A proline in a target loop, cradled by binder side chains, was the most distinctive residue of this site on the NTR domain of mouse secreted frizzled-related sequence protein 4. All structures and outcomes here were computed, so each verdict came from prediction and none from an assay.

Target sequence: CKCKKVKPTLATYLSKNYSYVIHAKIKAVQRSGCNEVTTVVDVKEIFKSLSPIPRTQVPLITNSSCQCPHILPHQDVLIMCYEWRSRMMLLENCLVEKWRDQLSRRSIQWEERLQEQQRTIQDKKQIAS

Starting minibinder, 67 residues: NFYYLLNRIRNLSPRAQYRQARIYLAQIRRQAREAGLSPEDVAFYARQYERRFFRRLRRLRRERRNQ

Backbone model:
């Protein structure tokens, strides 16, 4: 499998509009048949979510036989991805980055920038109407 | 999400903002309980929002005073 690496930039964050953003520790990677990989994590911090997230043994679902992005057990990571049909996904277009303490502040700042952008768009629609 | 709440309440008094924050956090806890999270996981989930929500609220108040 060849994996495209998503660049961890503000521009990527603003364009992707990820639905969950977490600091997590990778516990296991499990294969379920031929087309599904489950990455099990323990969640240390939640920066963004649509639905409540448990603390331990949280499954992240990949709808492919390829695990992309590539991640290793026991690693602390920042994950930005999507919730779909009440499942947390881990997809090739998601951002996964080796955890560094500075990422906590950056994750909060990036979401604030996204919300400012979305508010500006909403204000323009109201004015134009 | 709590950014929409922050924008909606930003012009309220500090006391009213605090009351709205407590109502919002109670809703967050309720959602976690309805999703089946254990009491420990409910507390963990709520703490993630509580810390960031009040920090952002304090920043908004500071910015308004400095204008």
């Amino acid at each position: 499998c060849k994996c495209k690496k998503v660049k961890p930039t503000l521009a990527t964050y603003l364009s992707k509009n990820y639905s969950y953003v977490i600091h997590a520790k990778i516990k296991a990677v499990q294969r379920s048949g031929c087309n599904e990989v489950t990455t099990v994590v323990d969640v240390k911090e939640i920066f963004k979510s649509l639905s409540p997230i448990p603390r331990t043994q949280v499954p992240l679902i990949t709808n492919s036989s390829c695990q992309c992005p590539h991640i290793l057990p026991h690693q602390d990571v920042l994950i930005m991805c999507y919730e779909w049909r009440s499942r947390m996904m881990l997809l090739e277009n998601c951002l996964v980055e080796k955890w560094r303490d500075q990422l906590s502040r950056r994750s909060i700042q990036w979401e604030e920038r996204l919300q400012e952008q979305q508010r500006t768009i909403q204000d323009k629609k109201q004015i134009a109407s | 999400n709590f950014y929409y709440l922050l924008n909606r309440i930003r012009n309220l008094s500090p006391r009213a903002q605090y009351r709205q924050a407590r109502i919002y956090l109670a809703q967050i806890r309720r959602q976690a309980r309805e999703a089946g999270l254990s009491p420990e996981d409910v507390a963990f989930y709520a703490r993630q929002y509580e810390r960031r929500f009040f920090r952002r609220l304090r920043r908004l108040r500071r910015e308004r005073r400095n204008q």

That proline, target P52, met the end of binder helix 2 and the following loop. Helix 3 lay along the target strand from V43 to K48 and reached a target helix bearing I108 and E112, where helix 1 also rested. Each design was built from the best design so far, initially this starting binder, and compared with it. Edits always refer to the binder.

The first design was Y3H/A35V/L37M. Y3 in helix 1 had rested against target E111, E112 and Q115, while A35 and L37 covered target P52, with L37 also reaching P54. The variant was predicted to reduce affinity and was dropped. V35 and M37 kept their proline contacts, but H3 reached only target Q115, suggesting that a smaller ring covered the target helix less well.

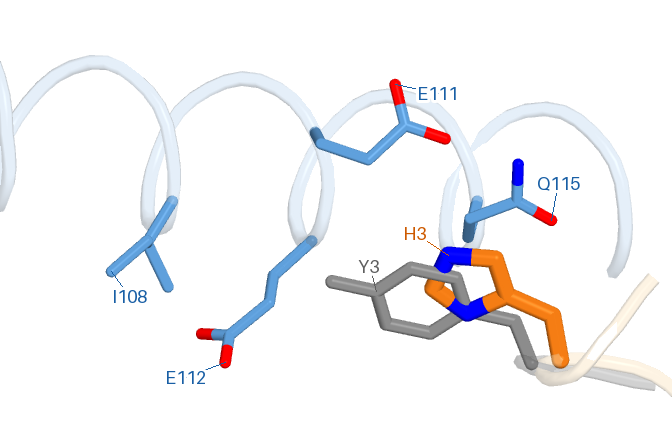
Y3H beside target I108, E111, E112 and Q115, with the old side chain gray, the new one orange and target residues blue. Throughout, dashed lines are the polar contacts of just the one model drawn; the text counts only contacts that most of the models share.

Q31W/F44D/Y45F altered a glancing contact with target P52 and two aromatics of helix 3. F44 had lain against target V43, K44, I46 and R55, and Y45 had hydrogen-bonded to target S49. This binder was predicted to bind far more weakly and could not be placed reliably. Putting a charge on a nonpolar patch and removing a bonding hydroxyl were both plausible causes.

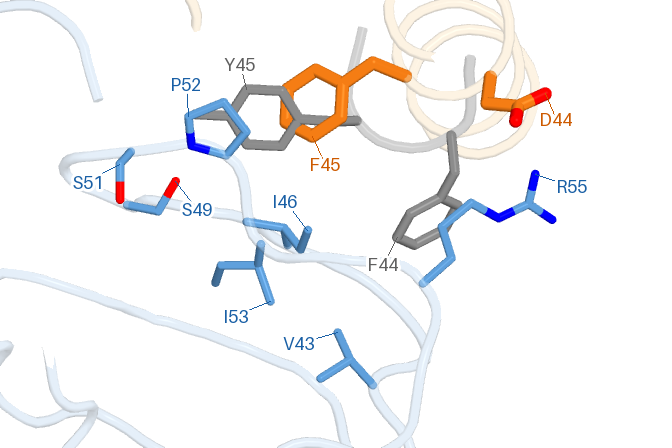
Y45F and F44D with target V43, I46, S49, P52 and R55.

F44E/Q48H/R52L replaced the same phenylalanine and two helix 3 residues that had hydrogen-bonded to the target I46 backbone. R52 had also paired with target E45. The edits severely compromised predicted affinity, and the binding position became uncertain. The target strand probably lost nonpolar cover and hydrogen bonds together.

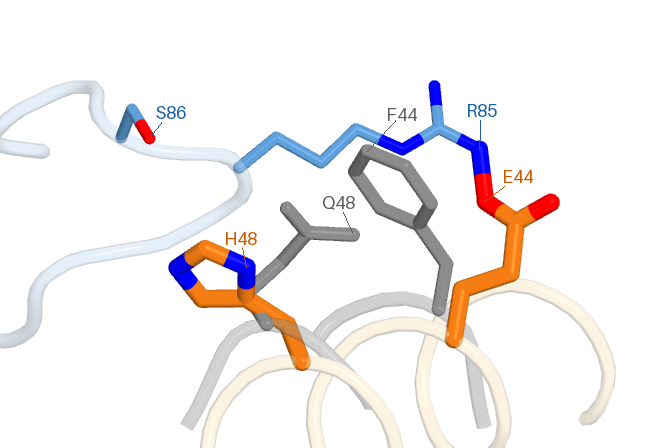
F44E and Q48H near target R85 and S86, with the old binder laid onto the new pose.

In N1Y/Q48Y/Y49Q, the terminal N1 had grazed target Q115, while Q48 and Y49 had hydrogen-bonded to target I46 and S49, respectively. The change was computed to be strongly affinity-reducing, and no dependable arrangement emerged. Bonds to backbone demand precise reach, which the replacements may have lacked.

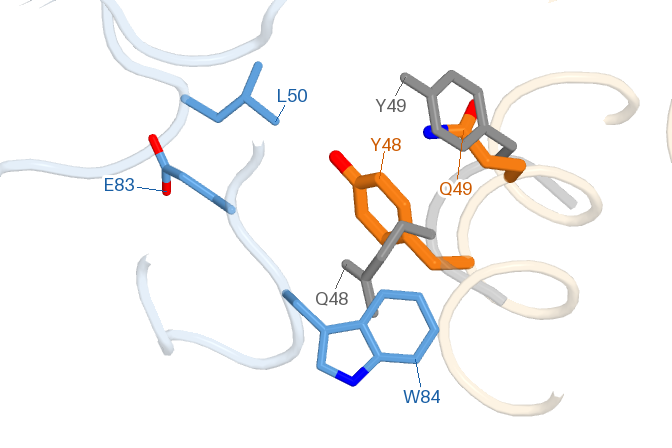
Q48Y and Y49Q near target L50, E83 and W84, with the old binder overlaid.

N7F/F44W/R52L changed the helix 1 contact with target R119, the ring over target V43 and I46, and the arginine spanning target E45, F47 and I108. This binder was predicted to bind more strongly and became the best design so far. F7 lay against target R119, W44 covered target V43, I46 and R55, and L52 retained target F47 and I108 while giving up the salt bridge. Added nonpolar surface likely helped, although no single edit could be credited.

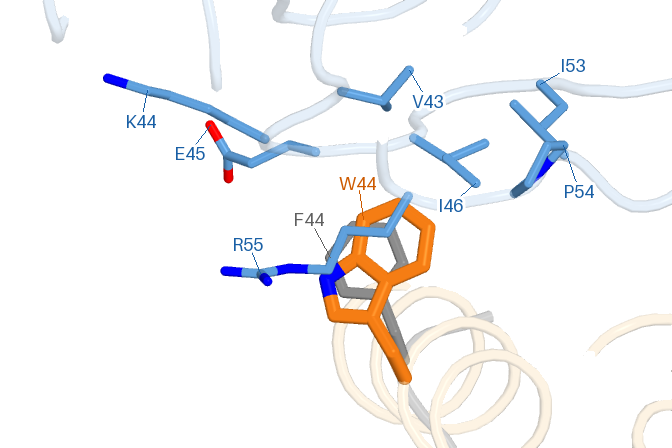
F44W with target V43, K44, I46, P54 and R55.

F7M/W44M/R55L exchanged both new rings for methionine and replaced binder R55, which had hydrogen-bonded to target S104 and leaned on I108. The edits sharply lowered modelled affinity, leaving the complex poorly defined. Flexible chains may have been poor substitutes for flat rings, and leucine could not supply the hydrogen bond.

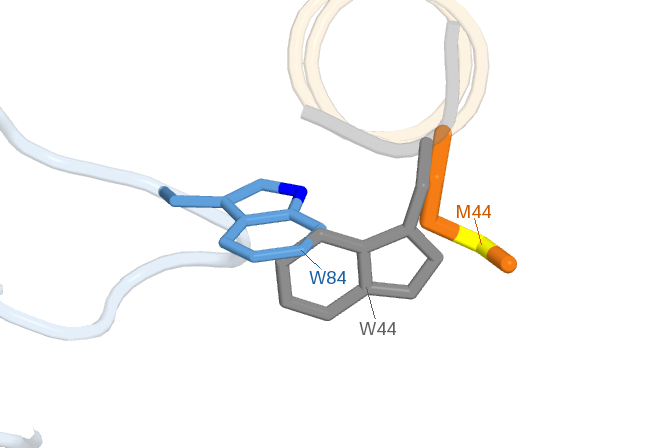
W44M near target W84, with the old binder overlaid.

Next came Y3W/Q31A/R56H. Y3 had touched target E111 and Q115, Q31 had brushed target P52, and R56 in helix 3 had formed a salt bridge with target E112. The variant was predicted to be about affinity-neutral and was not kept. W3 added target I108, E112 and a hydrogen bond to the F47 backbone, whereas H56 scarcely reached target E112. Gains and losses may have cancelled.

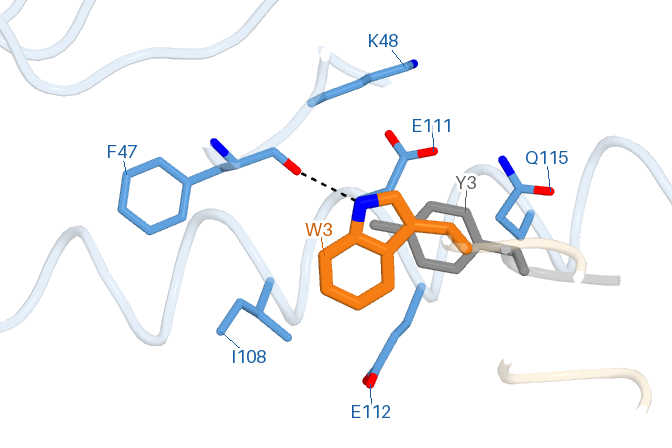
Y3W with target F47, K48, I108, E111, E112 and Q115.

A32L/A35I/Y49D enlarged the helix 2 alanines against target P52 and replaced a tyrosine bonded to target S49. Predicted binding was much weaker than for the best design so far, with no trustworthy placement. The larger side chains may have crowded the proline, or aspartate may have been too short to reach the serine.

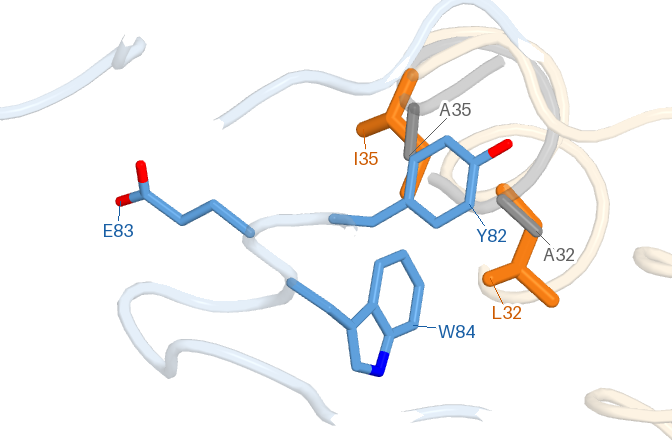
A35I and A32L near target Y82, E83 and W84, with the old binder overlaid.

F7D/R56M/R59Q replaced the ring on target R119 and the helix 3 arginines paired with target E112. These edits compromised predicted affinity. D7 gained a salt bridge to target R119, but M56 merely rested against target E112 and Q59 hardly met it. The new ion pair apparently did not repay the loss of the ring and the positive charges.

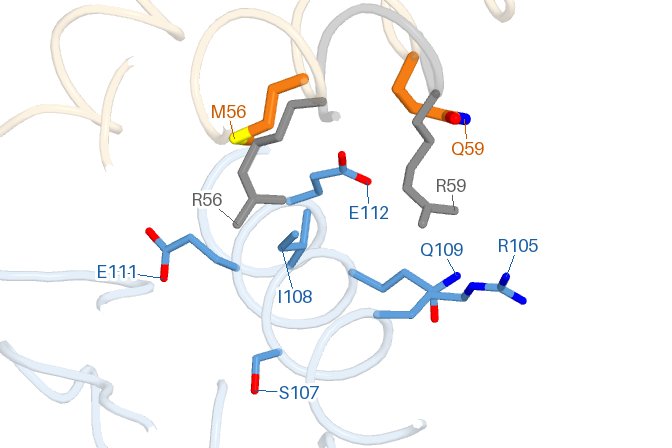
R56M and R59Q with target R105, I108, Q109 and E112.

In W44D/Y45F/R59W, the old residues had covered target V43 and I46, bonded to target S49 and paired with target E112, respectively. The computed effect was a large reduction in affinity, and the binder's position was unresolved. Aspartate again seemed ill suited to the nonpolar patch, though both designs containing it also lacked the Y45 hydroxyl.

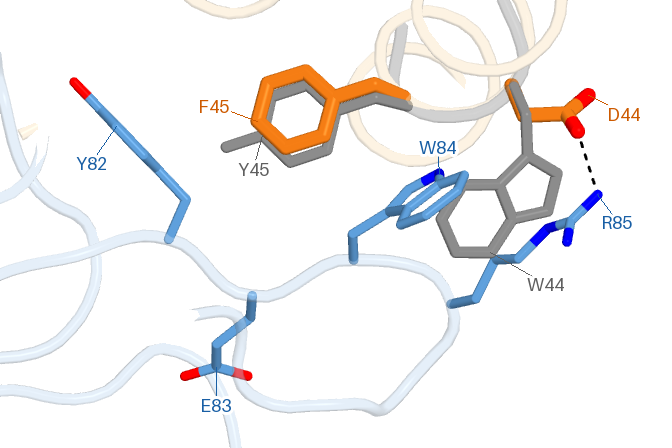
W44D and Y45F near target Y82, E83, W84 and R85, with the old binder overlaid.

F7Y/D41L/R56W changed the ring against target R119, a helix 3 aspartate skimming target P54 and R55, and an arginine paired with target E112. This binder was expected to bind far more weakly, and its contacts could not be assigned with confidence. Trading a salt bridge for a bulky ring was one possible cause.

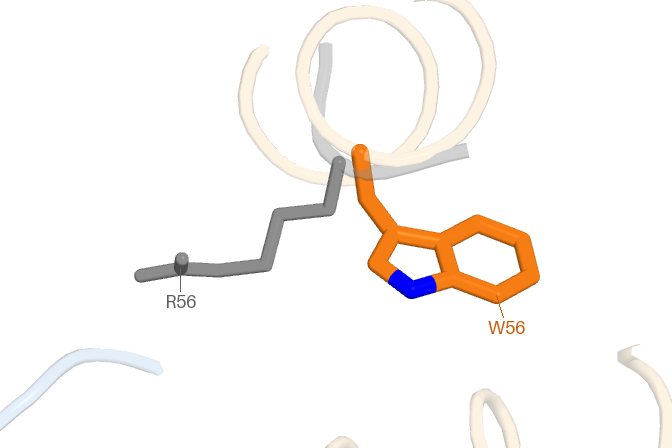
R56W with the old binder overlaid and no target residue close enough to draw.

Q48R/R51K/R55I lay entirely in helix 3. Q48 had bonded to the target I46 backbone, R51 had paired with target E45, and binder R55 had bonded to target S104. The edits cut predicted affinity steeply and left the docking uncertain. Because lysine preserved the charge at 51, the other two edits were the likelier causes.

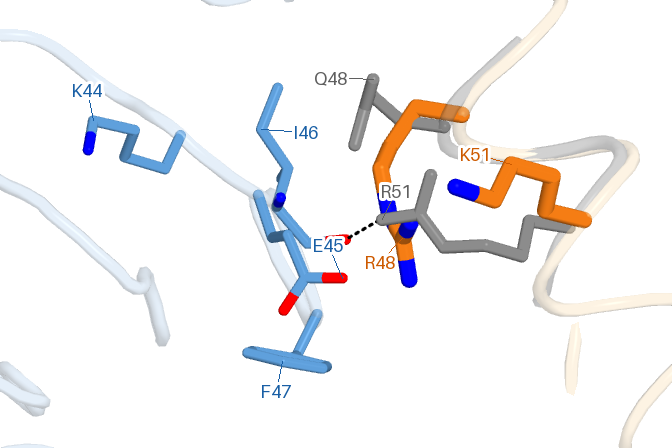
Q48R and R51K with target K44, E45, I46 and F47.

D41Y/W44Y/Y49H put a ring in place of the light contact with target P54 and R55, and shrank the rings meeting target I46 and S49. The variant was modelled as strongly affinity-reducing, without a settled pose. Aromatic character alone was apparently insufficient, although the bulk added at 41 could also have been responsible.

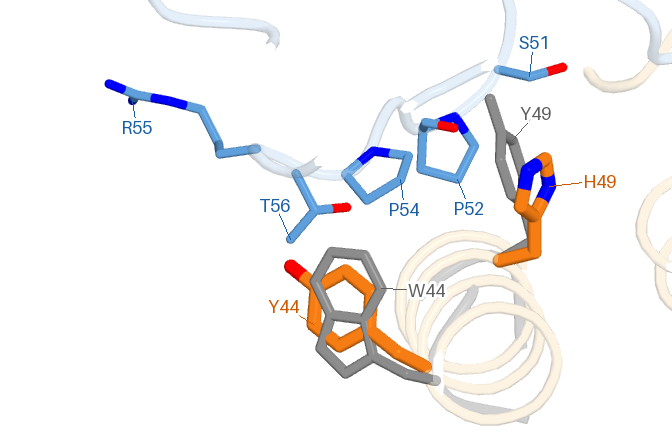
W44Y and Y49H near target S51, P52, P54, R55 and T56, with the old binder overlaid.

In A35M/W44E/Y45M, A35 had touched target P52, W44 had covered the target strand, and Y45 had linked target I46, S49 and P52. Predicted binding fell far below that of the best design so far, and no reliable interface appeared. Losing neighbouring rings probably stripped the centre of its nonpolar packing.

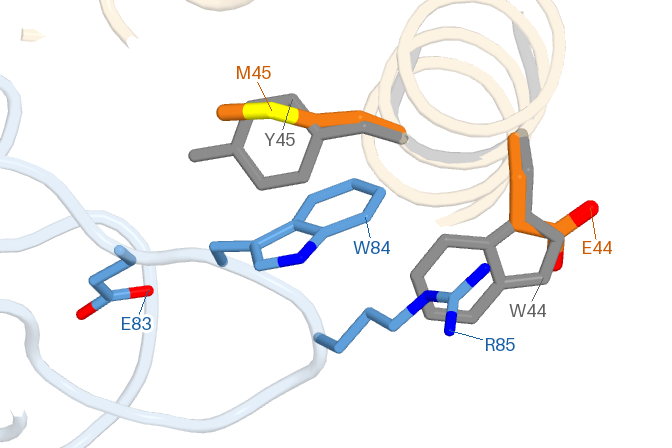
Y45M and W44E near target E83, W84 and R85, with the old binder overlaid.

D41E/Q48L/Y49P lengthened the acid near target P54 and replaced side chains bonded to the target I46 and S49 backbones. The edits badly compromised computed affinity, and the geometry was left in doubt. Neither leucine nor proline could make those bonds, and proline may also have distorted helix 3.

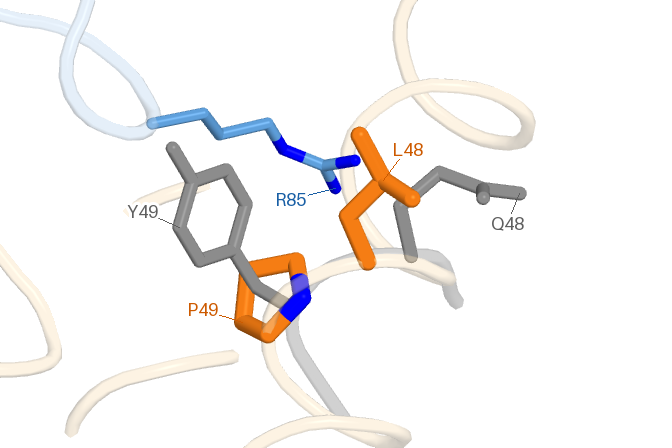
Y49P and Q48L near target R85, with the old binder overlaid.

L52D/R55Y/R59S lay farther along helix 3, where L52 had touched target F47 and I108, binder R55 had bonded to target S104, and R59 had paired with target E112. The change was predicted to reduce affinity greatly. D52 made no lasting contact, Y55 kept only target I108, and S59 just grazed target E112. Lost packing and lost polar bonds probably both contributed.

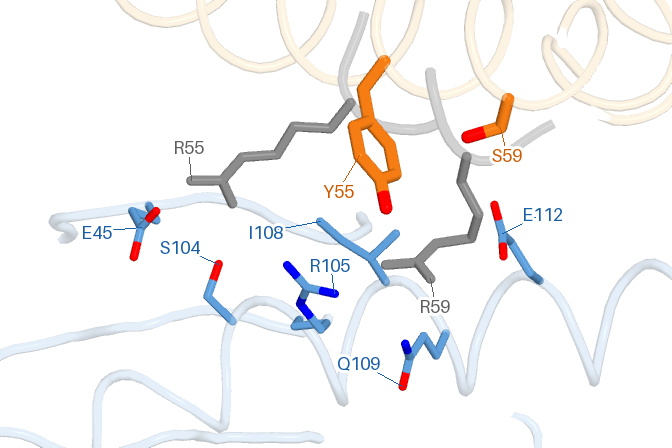
R55Y and R59S with target E45, S104, I108 and E112.

Y3W/R51K/R56H changed the ring on target E111 and Q115 and the arginines paired with target E45 and E112. This binder was predicted to bind more strongly and became the best design so far. W3 hydrogen-bonded to target E111 and also covered E112. K51 lay against target E45, keeping the salt bridge, while H56 touched target I108 and hydrogen-bonded to E112. Since Y3W/R56H had been roughly neutral alongside Q31A, any benefit from that pair seemed to depend on the accompanying edit.

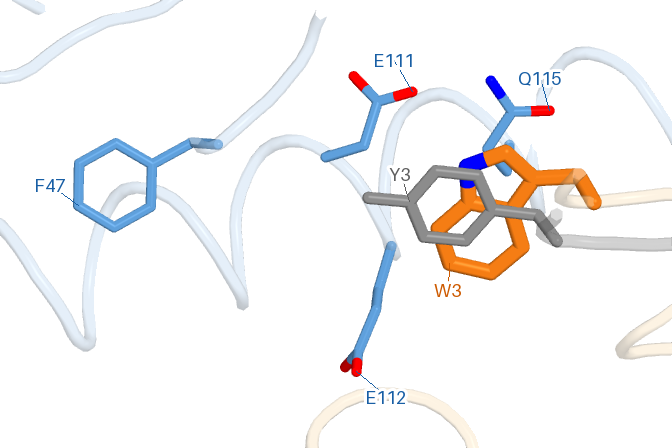
Y3W with target F47, E111, E112 and Q115.

In L6I/Q31A/E63R, L6 in helix 1 had lacked a stable contact, Q31 had brushed target P52, and E63 in helix 3 had sat near the like-charged target E112. The edits greatly lowered predicted affinity, even though R63 formed a salt bridge with that glutamate. Elsewhere W3 shifted, Q48 lost its bond to the target I46 backbone, and binder R55 lost a salt bridge with target E45. Those losses may have outweighed the gain, but the edited residues' own contacts did not explain the drop.

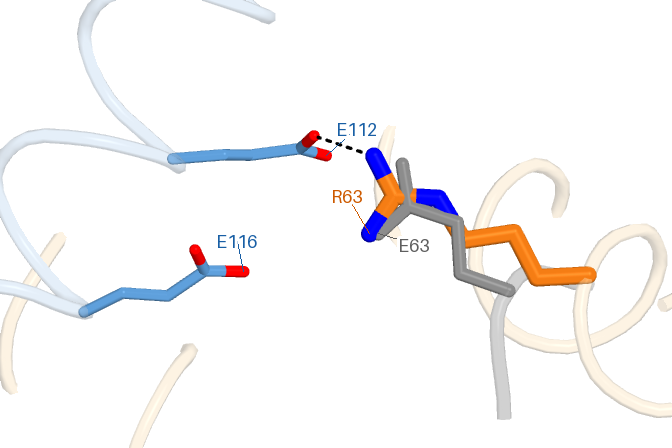
E63R with target E112 and E116, with the old binder overlaid.

Y18R/Q31A/D41N changed a helix 2 tyrosine with no persistent target contact, the glutamine near target P52, and the aspartate skimming target P54 and R55. The variant was predicted to be slightly affinity-enhancing and was kept. N41 settled against target P54 and hydrogen-bonded to the target R55 backbone, and W44 also reached that proline. R18 and A31 gained no contacts, so the neutral amide was the likeliest contributor, though it was never tested alone.

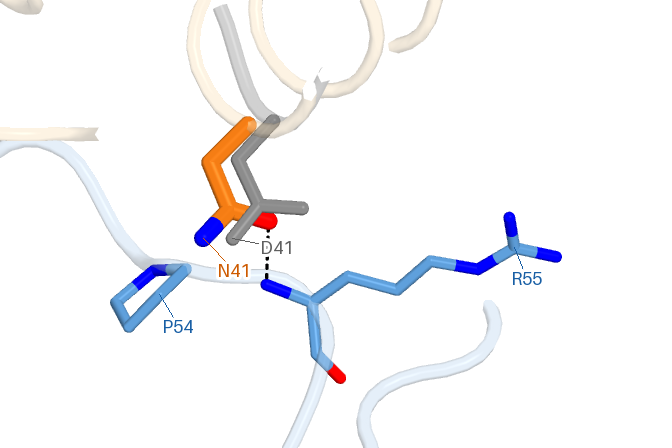
D41N with target P54 and R55.

That design was the best overall, with far stronger predicted binding than the start. It carried Y3W/N7F/Y18R/Q31A/D41N/F44W/R51K/R52L/R56H.

Final sequence: NFWYLLFRIRNLSPRAQRRQARIYLAQIRRAAREAGLSPENVAWYARQYEKLFFRHLRRLRRERRNQ

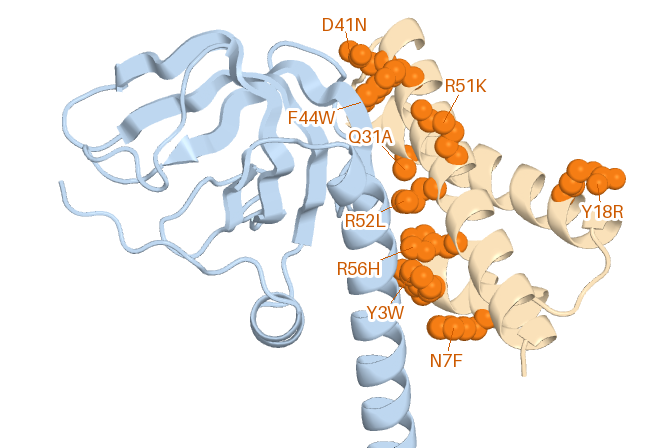
The whole final complex, with the target pale blue, the binder pale orange and side chains that differ from the start as orange spheres.

Because edits always came in groups, the preferences at single positions remained inferences. At the centre, the predictions favored a large aromatic at binder position 44, with tryptophan covering target V43, I46 and P54. Beside it they favored Q48 for bonding to the target I46 backbone, Y45 and Y49 for bonding to target S49, and leucine at 52 against target F47. Small alanines at 32 and 35, together with L37, suited target P52, while asparagine at 41 reached the nearby backbone.

Along the target helix, the predictions favored broad rings at binder positions 3 and 7, against target E111, Q115 and R119. They also favored hydrogen-bonding or positive side chains at 56 and 59 facing target E112, and positive ones at 51 and 55 near target E45 and S104. They disfavored designs that put acids at 44, 49 or 52, added bulk at 32 and 35, or replaced Y45, Q48 or Y49. A new salt bridge at the rim, from position 7 or 63, was not enough to preserve predicted affinity when established contacts were lost.